# A nanobody interface on the UPF0102 protein C8D86_10813

The surface covered by the binder lies near the N-terminus of the bacterial UPF0102 protein C8D86_10813, where a helical face bearing lysines, leucines, a phenylalanine and glutamines runs beside a strand from the far end of the chain. The binder is a 112-residue nanobody. All structures and outcomes here are computed predictions, and none is a laboratory measurement.

Target sequence: MNVLDRHKLGKKAELLACQFLQAKGLRLLQQNYHCYYGEIDLIMQDQDDIVFVEVRCRRRTDYGNAFESISKTKIARLIKTANHFLQMKKWLDKVNSRFDVIAIHPVAGKMQIEWIEHAFSEEINRYL

Starting nanobody sequence: EVQLVESGGGLVQAGGSLRLSCVASGISVEESYLAWYRQPPGNERDWVATIIEGLTIIADSVKGRFTVSRDNAKNTLYLQMNSLEPEDTATYYCWDADTDIWGQGTLVTVSS

The predicted pose of the binder on its target:
């Protein structure tokens, strides 16, 4: 039986992504941050940078690349949610931040994790 | 019923090595998302290592000193701990993510 059941991938995928990033030396600040604008899966600290992480789990290769499927609407919500987090911490305009993606590919007998740093930015979504 | 039983803890001097075992029943270690955690005295549990479907991930704080492996025939998860330091003193737990079951733990004490 596949350990990451496709119907239960969300919670386990987020935990695995968190552990992967912690193994890379990042520190967890918060999980599943919610506000009116949306949700952020993981908020991490990479030295002085605040890293907002979107976790994606690609089912099979016949669905294409999971990284290319993040909609402009989703990006806009992530940016607004990240700014809300920074504002609540009184960090808005005081810290460097970025958006990363963790893509997880549960392929028979092998787990593959891809880490895409700087996956998108506010400048890309500026005119949406 | 899922059970995880840790063993192999004990007293060891700094610089020494230990191998911990976690024998599983009711699940297959080959098909499971399994992890090692540790709880230092008076502190919260810390993640140490994960094994899932041929992928192993080691916490940054113990990378290069600890390794995780499994023996599918014995349905057993291992934690090899080398170059032990007093800061590694903790109760070590095996955990299965799918069932949220913990073992009872095995104590490791590293003396200076």
């Amino acid at each position: 039986m596949n350990v990451l059941d496709r119907h239960k991938l969300g919670k386990k995928a987020e935990l695995l992504a968190c552990q992967f990033l912690q193994a890379k030396g990042l520190r967890l600040l918060q999980q599943n941050y919610h506000c009116y604008y949306g949700e952020i899966d993981l908020i991490m600290q990479d030295q002085d940078d605040i890293v907002f992480v979107e976790v994606r789990c690609r089912r099979r290769t016949d669905y294409g690349n999971a990284f290319e499927s993040i909609s402009k609407t989703k990006i806009a919500r992530l940016i607004k949610t990240a700014n809300h987090f920074l504002q609540m911490k009184k960090w808005l305009d005081k810290v460097n931040s970025r958006f990363d993606v963790i893509a997880i590919h549960p392929v028979a007998g092998k787990m593959q994790i891809e880490w895409i740093e700087h996956a998108f930015s506010e400048e890309i979504n500026r005119y949406l | 019923e899922v059970q995880l039983v840790e063993s192999g803890g004990g007293l060891v001097q700094a610089g020494g090595s230990l191998r911990l075992s976690c024998v599983a029943s009711g699940i297959s270690v080959e098909e499971s998302y399994l992890a090692w955690y540790r709880q230092p005295p008076g502190n919260e549990r810390d993640w140490v290592a994960t094994i899932i479907e041929g992928l192993t991930i080691i916490a940054d704080s113990v990378k290069g000193r600890f390794t995780v492996s499994r023996d599918n025939a014995k349905n057993t998860l291992y934690l090899q701990m080398n170059s032990l330091e007093p800061e590694d003193t903790a109760t070590y737990y095996c955990w299965d993510a799918d069932t949220d079951i913990w073992g009872q733990g095995t104590l490791v004490t590293v003396s200076s």

Residues are numbered sequentially along each chain, without an antibody numbering scheme. Every mutation is in the binder, and each step is built on and compared with the best design so far.

At the start, binder Y33 in CDR1 lies against target K12, L15 and L16 and hydrogen-bonds to Q19 and the L16 backbone. In CDR2, T50 also hydrogen-bonds to target Q19, I52, E53 and L55 meet the strand at M111, and I57 rests on F20. In CDR3, W95 touches target L15 and D98 forms a salt bridge with K12. Framework residues W47, D60 and K63 cover the end of the helix.

## CDR2 and the target strand

Step 1 sets I52Y's tyrosine and a new asparagine in CDR2 (I52→Y/G54→N), and the predicted advantage in binding goes to the variant. Binder G54 only grazes target G109, whereas N54 lies against K110 and M111 and hydrogen-bonds to the M111 backbone. Y52 gives up the isoleucine's packing on V3, L16 and M111 for light contacts, and binder E53 loses its backbone bond to M111. The asparagine's hold on the strand is a plausible source of the gain, although it is not tested alone. Both mutations are carried forward.

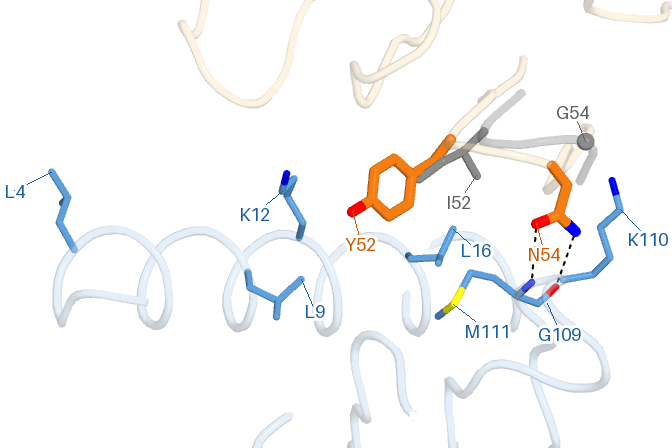
I52→Y/G54→N near target K12, L16, K110 and M111, with old side chains in gray, new ones in orange and target residues in blue. Each close-up shows one of several predicted models, with close polar atoms joined by dashes; the text follows the consensus of the predictions, so the two can differ.

Step 2 examines I57→R/A97→Y, and the result is a large loss in predicted binding. The variant cannot be placed on the target with confidence. Binder I57 had been nestled against target L16, Q19 and F20, a largely nonpolar patch that probably suits a long, charged arginine poorly. A97 in CDR3 had no stable contact, and the tyrosine's share in the loss is unknown.

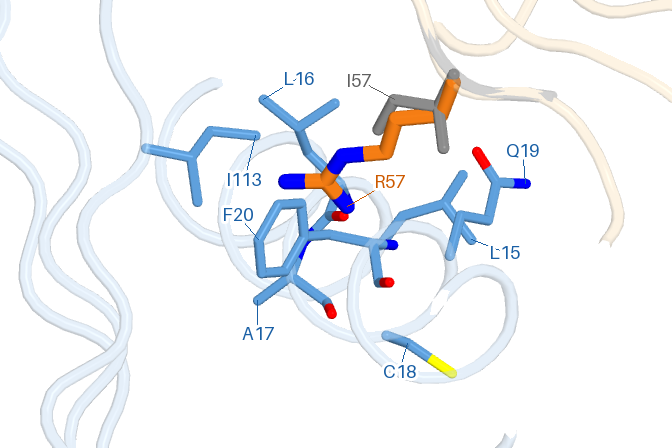
I57→R, overlaid on the earlier design's pose, near target L16, Q19 and F20.

In step 3, the computed verdict on N54→T/L55→E/D98→Y is much worse binding, with no reliable pose. The mutations replace the asparagine bonded to the target strand, put a charge where leucine met target M111 and I113, and remove the acidic partner of K12. Any of these could be responsible.

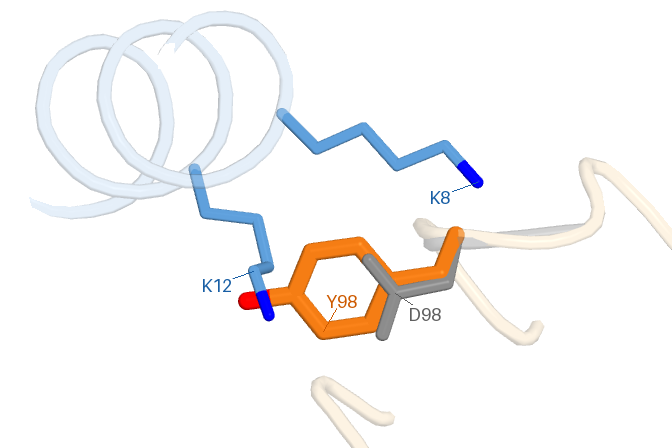
D98→Y, overlaid on the earlier design's pose, beside target K8 and K12.

In step 4, the predicted affinity of L55→F/I58→L appears about the same as that of the best design so far. Binder F55 keeps the leucine's contacts with target M111 and I113 and extends to L16, I104 and Q112. Position 58 only brushes target A23 with either side chain. The nonpolar patch seems to have room for a ring, but the wider contact brings no evident benefit, and neither mutation is kept.

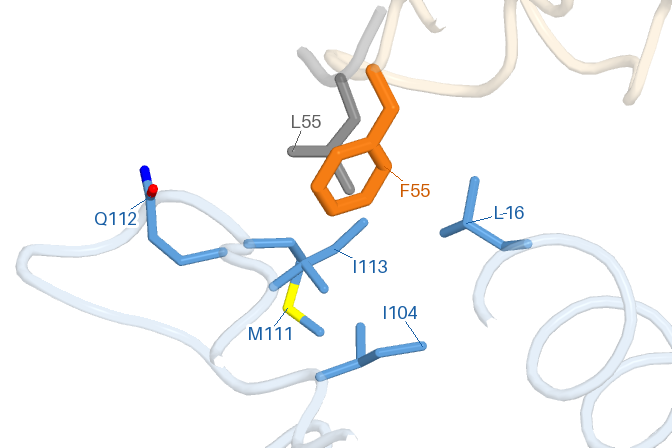
L55→F among target L16, I104, M111, Q112 and I113.

## The helical face around Q19

Step 5 changes the binder by T50→R/L55→F, and what follows is a severe impairment of predicted binding. No dependable pose emerges. Since F55 is tolerated in step 4, suspicion falls on R50. The small threonine hydrogen-bonds to target Q19, and an arginine may be too long for that space.

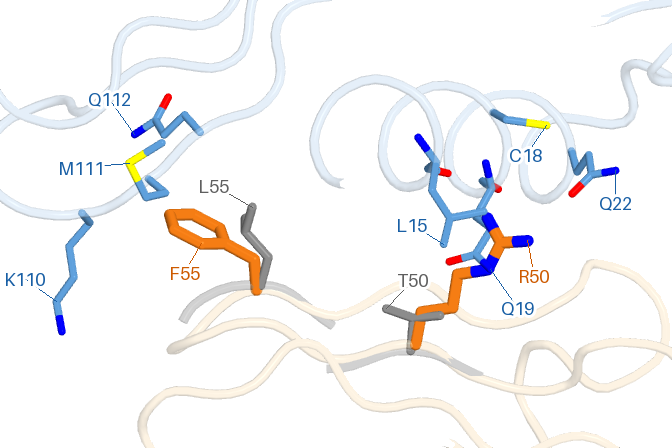
T50→R/L55→F, overlaid on the earlier design's pose, with target L15, Q19, Q22 and M111.

Step 6 compares Y33→F/Y52→I/N54→G with the best design so far, which holds the advantage in modelled binding. Binder F33 still lies against target K12, L15 and L16, but without a hydroxyl it loses the hydrogen bonds to Q19 and the L16 backbone. The other two mutations undo step 1, leaving I52 on L16 and G54 with no stable contact. Polar anchors thus disappear from both helix and strand, and their effects cannot be separated.

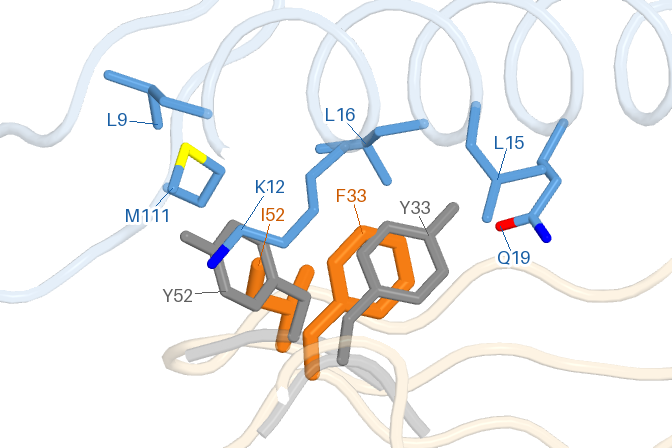
Y33→F/Y52→I with target K12, L15, L16, Q19 and M111.

For L55→N/I57→V in step 7, the result is a large drop in predicted binding. Binder N55 touches target L16 and I113 and hydrogen-bonds to the M111 backbone, but loses the leucine's packing on M111. The shorter V57 keeps only F20, losing L16 and Q19. The new hydrogen bond apparently cannot make up for thinner hydrophobic cover between helix and strand.

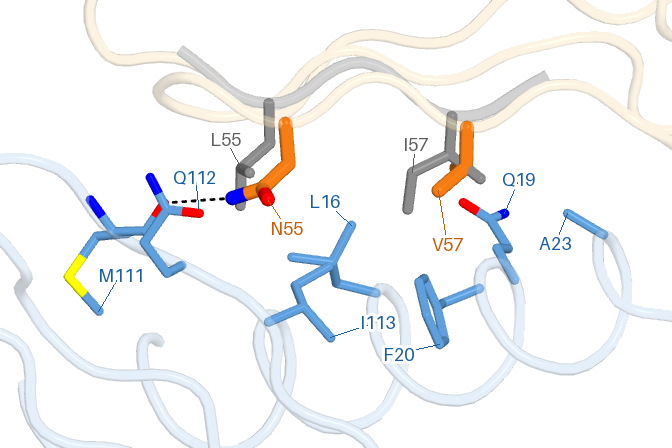
L55→N/I57→V with target L16, Q19, F20, M111 and I113.

In step 8, Y33→A/T50→E is judged far worse in computed binding, and its placement is uncertain. Alanine removes the ring that spans target K12, L15 and L16, while glutamate puts a longer, charged group in place of the threonine. Both residues had hydrogen-bonded to target Q19, so the variant probably disrupts the middle of the site in two ways.

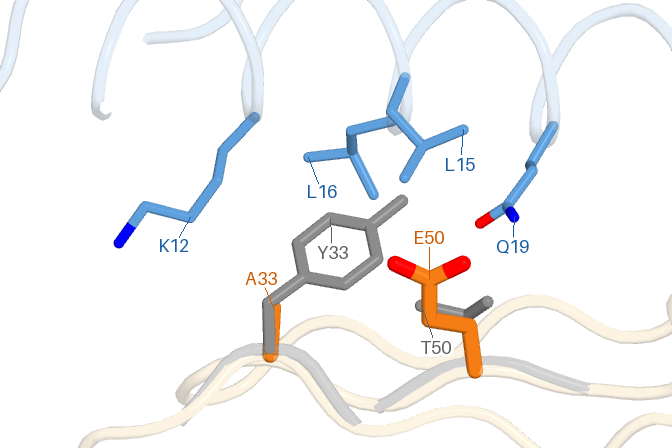
Y33→A/T50→E, overlaid on the earlier design's pose, near target K12, L15, L16 and Q19.

## The nonpolar flanks and the lysines

In step 9, the predicted affinity of L55→I/I57→L/A97→F appears higher than that of the best design so far. Where A97 had no stable contact, binder F97 lies against target K11, K12 and L15. Lysine has a long hydrocarbon stem beneath its charge, which makes a good surface for a ring. I55 keeps target M111 and I113, L57 keeps Q19 and F20 but leaves L16, and binder Y52 settles onto K12 and M111. D98 packs less on K12 but retains its salt bridge. The ring is an appealing explanation, though it is not isolated, and all three mutations are carried forward.

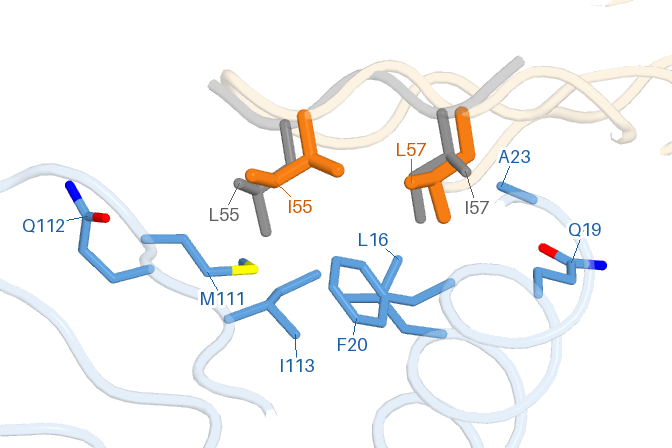
L55→I/I57→L with target L16, Q19, F20, M111 and I113.

Step 10 introduces Y52→D/D98→Y, and predicted binding is impaired. Binder D52 and E53 both form salt bridges with target K12, while Y98 trades the original salt bridge for hydrogen bonds to K12 and K8. However, the Y52 ring no longer covers K12 and M111, and binder N54 also loses its packing on M111. Charge pairs near solvent may be worth less than the packing they replace.

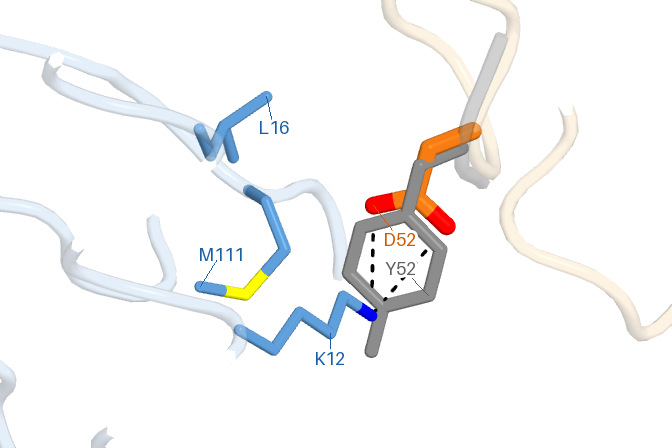
Y52→D near target K12, L16 and M111.

Step 11 weighs L57→Y/W95→M against the best design so far, which is strongly favored in predicted binding. The variant has no trustworthy pose. Tyrosine may be too bulky where leucine meets target Q19 and F20, and a flexible methionine may cover target L15 less well than tryptophan does. The step does not distinguish these possibilities.

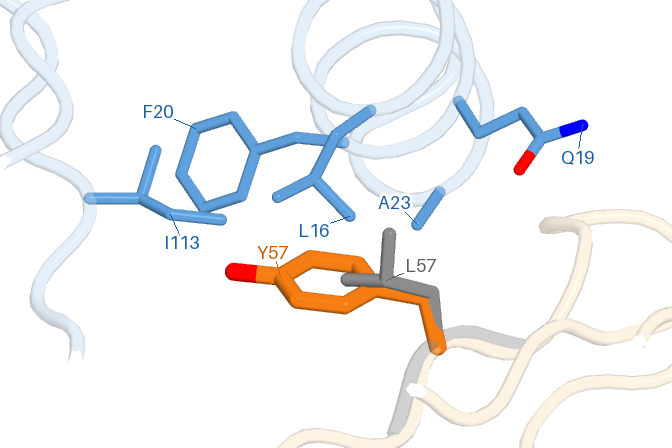
L57→Y, overlaid on the earlier design's pose, near target L16, Q19, F20 and A23.

Step 12 examines Y33→F/L57→N/D98→F and finds a large loss in computed binding, with no settled position on the target. The variant lacks the hydroxyl that bonds to target Q19 and L16, places a polar amide beside F20, and has no charge at position 98 to pair with K12. The losses may well compound.

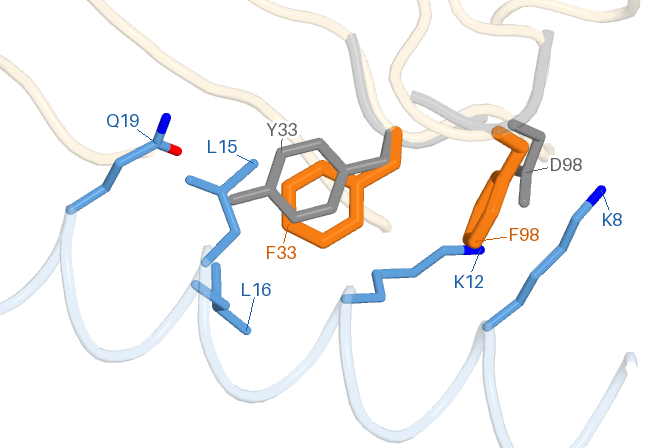
Y33→F/D98→F, overlaid on the earlier design's pose, with target K8, K12, L15, L16 and Q19.

The verdict in step 13, on E53→Q/I55→G/F97→W, is much weaker predicted binding. Binder W97 reaches the same target residues as phenylalanine, but G55 leaves M111 and I113 without its cover, and Q53 only skims G109 and M111. Binder N54 also loses its packing on M111, Y52 its packing on K12, and Y33 its bond to the L16 backbone. The pattern suggests that the side chain at 55 helps to seat its neighbors.

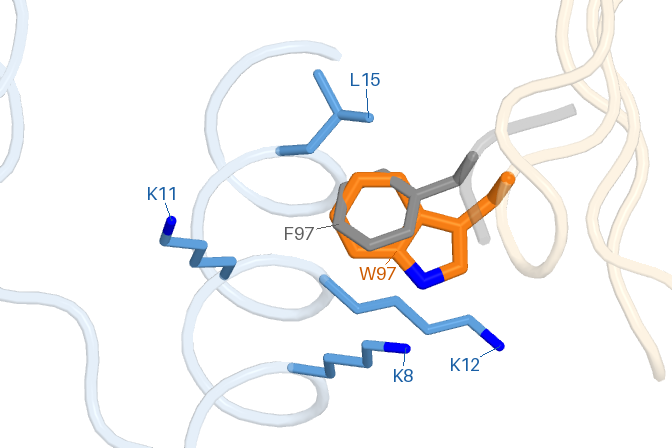
F97→W beside target K8, K11, K12 and L15.

In step 14, the expected affinity of E53→Y/D98→L seems far lower, and the modelled pose is unreliable. Binder E53 had rested on target M111, and D98 had paired with K12. Removing two acids may weaken attraction to this lysine-rich surface, but without a pose that remains conjecture.

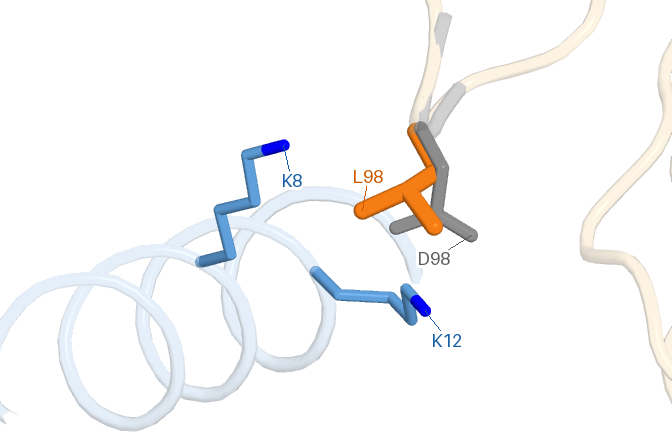
D98→L, overlaid on the earlier design's pose, beside target K8 and K12.

## The aromatic contacts and position 50

Step 15 makes the change T50→Y/I55→L, and predicted binding falls sharply. The variant finds no convincing placement. Leucine at 55 covers target M111 and I113 in earlier designs, so Y50 is the likelier cause. Tyrosine keeps a hydroxyl, but its ring probably cannot fit where threonine reaches target Q19.

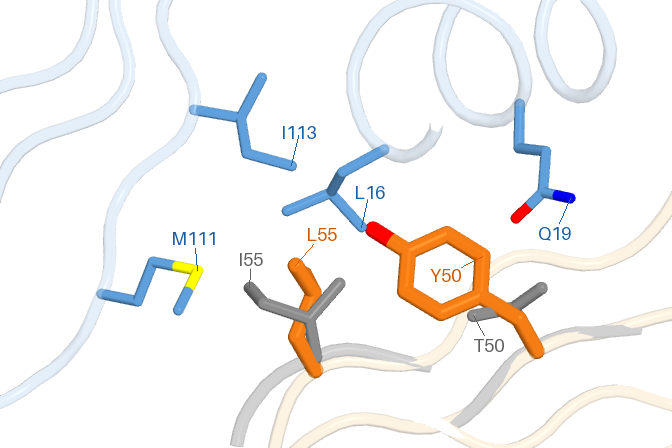
T50→Y/I55→L, overlaid on the earlier design's pose, with target L16, Q19, M111 and I113.

In step 16, Y33→F/F97→W/D98→G is at a disadvantage to the best design so far in modelled binding. Binder F33 again keeps its packing and loses its hydrogen bonds, and framework Y37 also loses a bond to target Q19. W97 shifts from L15 toward K8, and G98 has no salt bridge. Binder Y52 gains a hydrogen bond to K12 and contact with L16, but both it and E53 leave M111. The lost polar links may account for the decline.

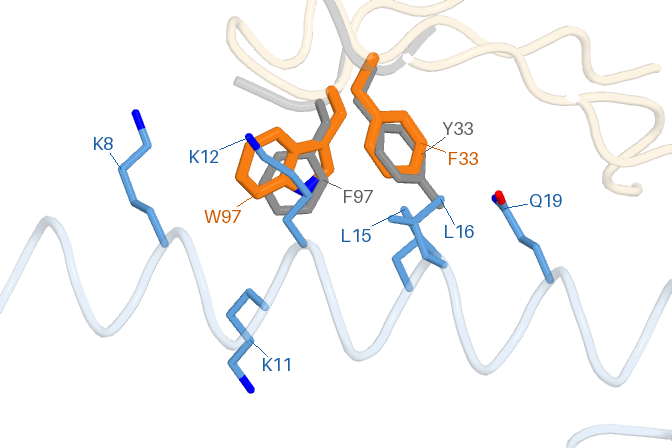
Y33→F/F97→W with target K8, K11, K12, L15, L16 and Q19.

For I55→F/F97→G in step 17, the result is a loss in predicted binding. Glycine gives up the ring's contacts with target K11, K12 and L15. Binder F55 spreads over L16, M111, Q112 and I113, while Y52, E53 and N54 lose their packing on M111. Because F55 is tolerated in step 4, the missing ring at 97 is the stronger suspect, although the background now differs.

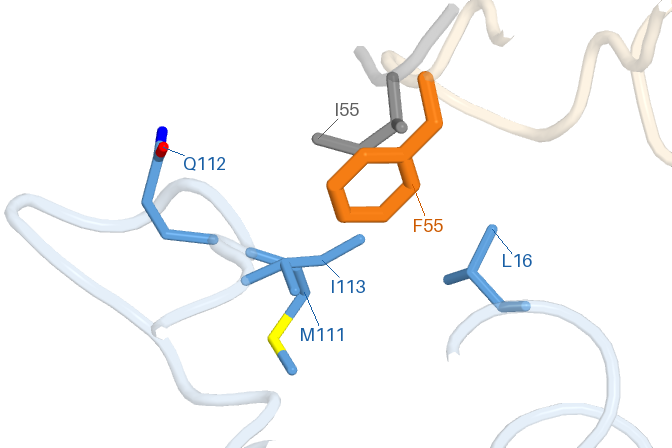
I55→F among target L16, M111, Q112 and I113.

In step 18, T50→W/Y52→N receives a verdict of far worse computed binding, and no pose is well supported. Asparagine removes the ring lying on target K12 and M111, and tryptophan adds great bulk beside Q19. As with every other replacement tried at binder position 50, crowding is a reasonable inference.

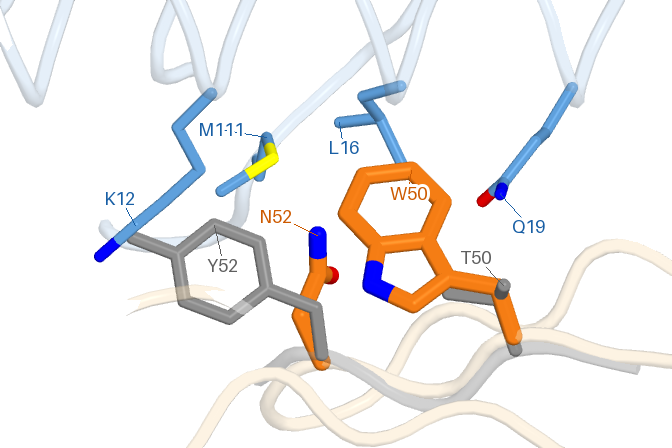
T50→W/Y52→N, overlaid on the earlier design's pose, with target K12, L16, Q19 and M111.

## The whole interface

The overall best design is that of step 9, which carries I52→Y/G54→N/L55→I/I57→L/A97→F. Its interface is modelled with confidence, and its predicted binding is far better than that of the starting nanobody.

Final nanobody sequence: EVQLVESGGGLVQAGGSLRLSCVASGISVEESYLAWYRQPPGNERDWVATIYENITLIADSVKGRFTVSRDNAKNTLYLQMNSLEPEDTATYYCWDFDTDIWGQGTLVTVSS

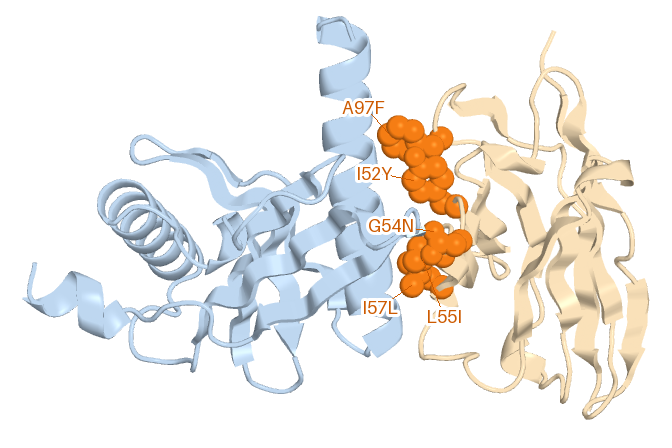
The whole final complex, with the target in pale blue, the binder in pale orange and the side chains that differ from the start as orange spheres.

On the helix, the predictions favor hydrogen bonds around target Q19, supplied by binder Y33, Y37 and a small T50, with W47 packed alongside. They favor rings over the lysine stems and L15, from binder Y52, W95 and F97, and an acidic D98 to pair with target K12. Toward the strand, they favor N54 bonded to the target M111 backbone, a substantial hydrophobic side chain at 55 against M111 and I113, and leucine or isoleucine at 57 against F20.

Because mutations always come in groups, these preferences are inferred from recurring patterns. The predictions argue against large or charged residues at binder position 50, against removing the hydroxyl or ring at 33, against stripping the ring from 52 or 97 or the charge from 98, and against polar, charged or undersized side chains at 55 and 57.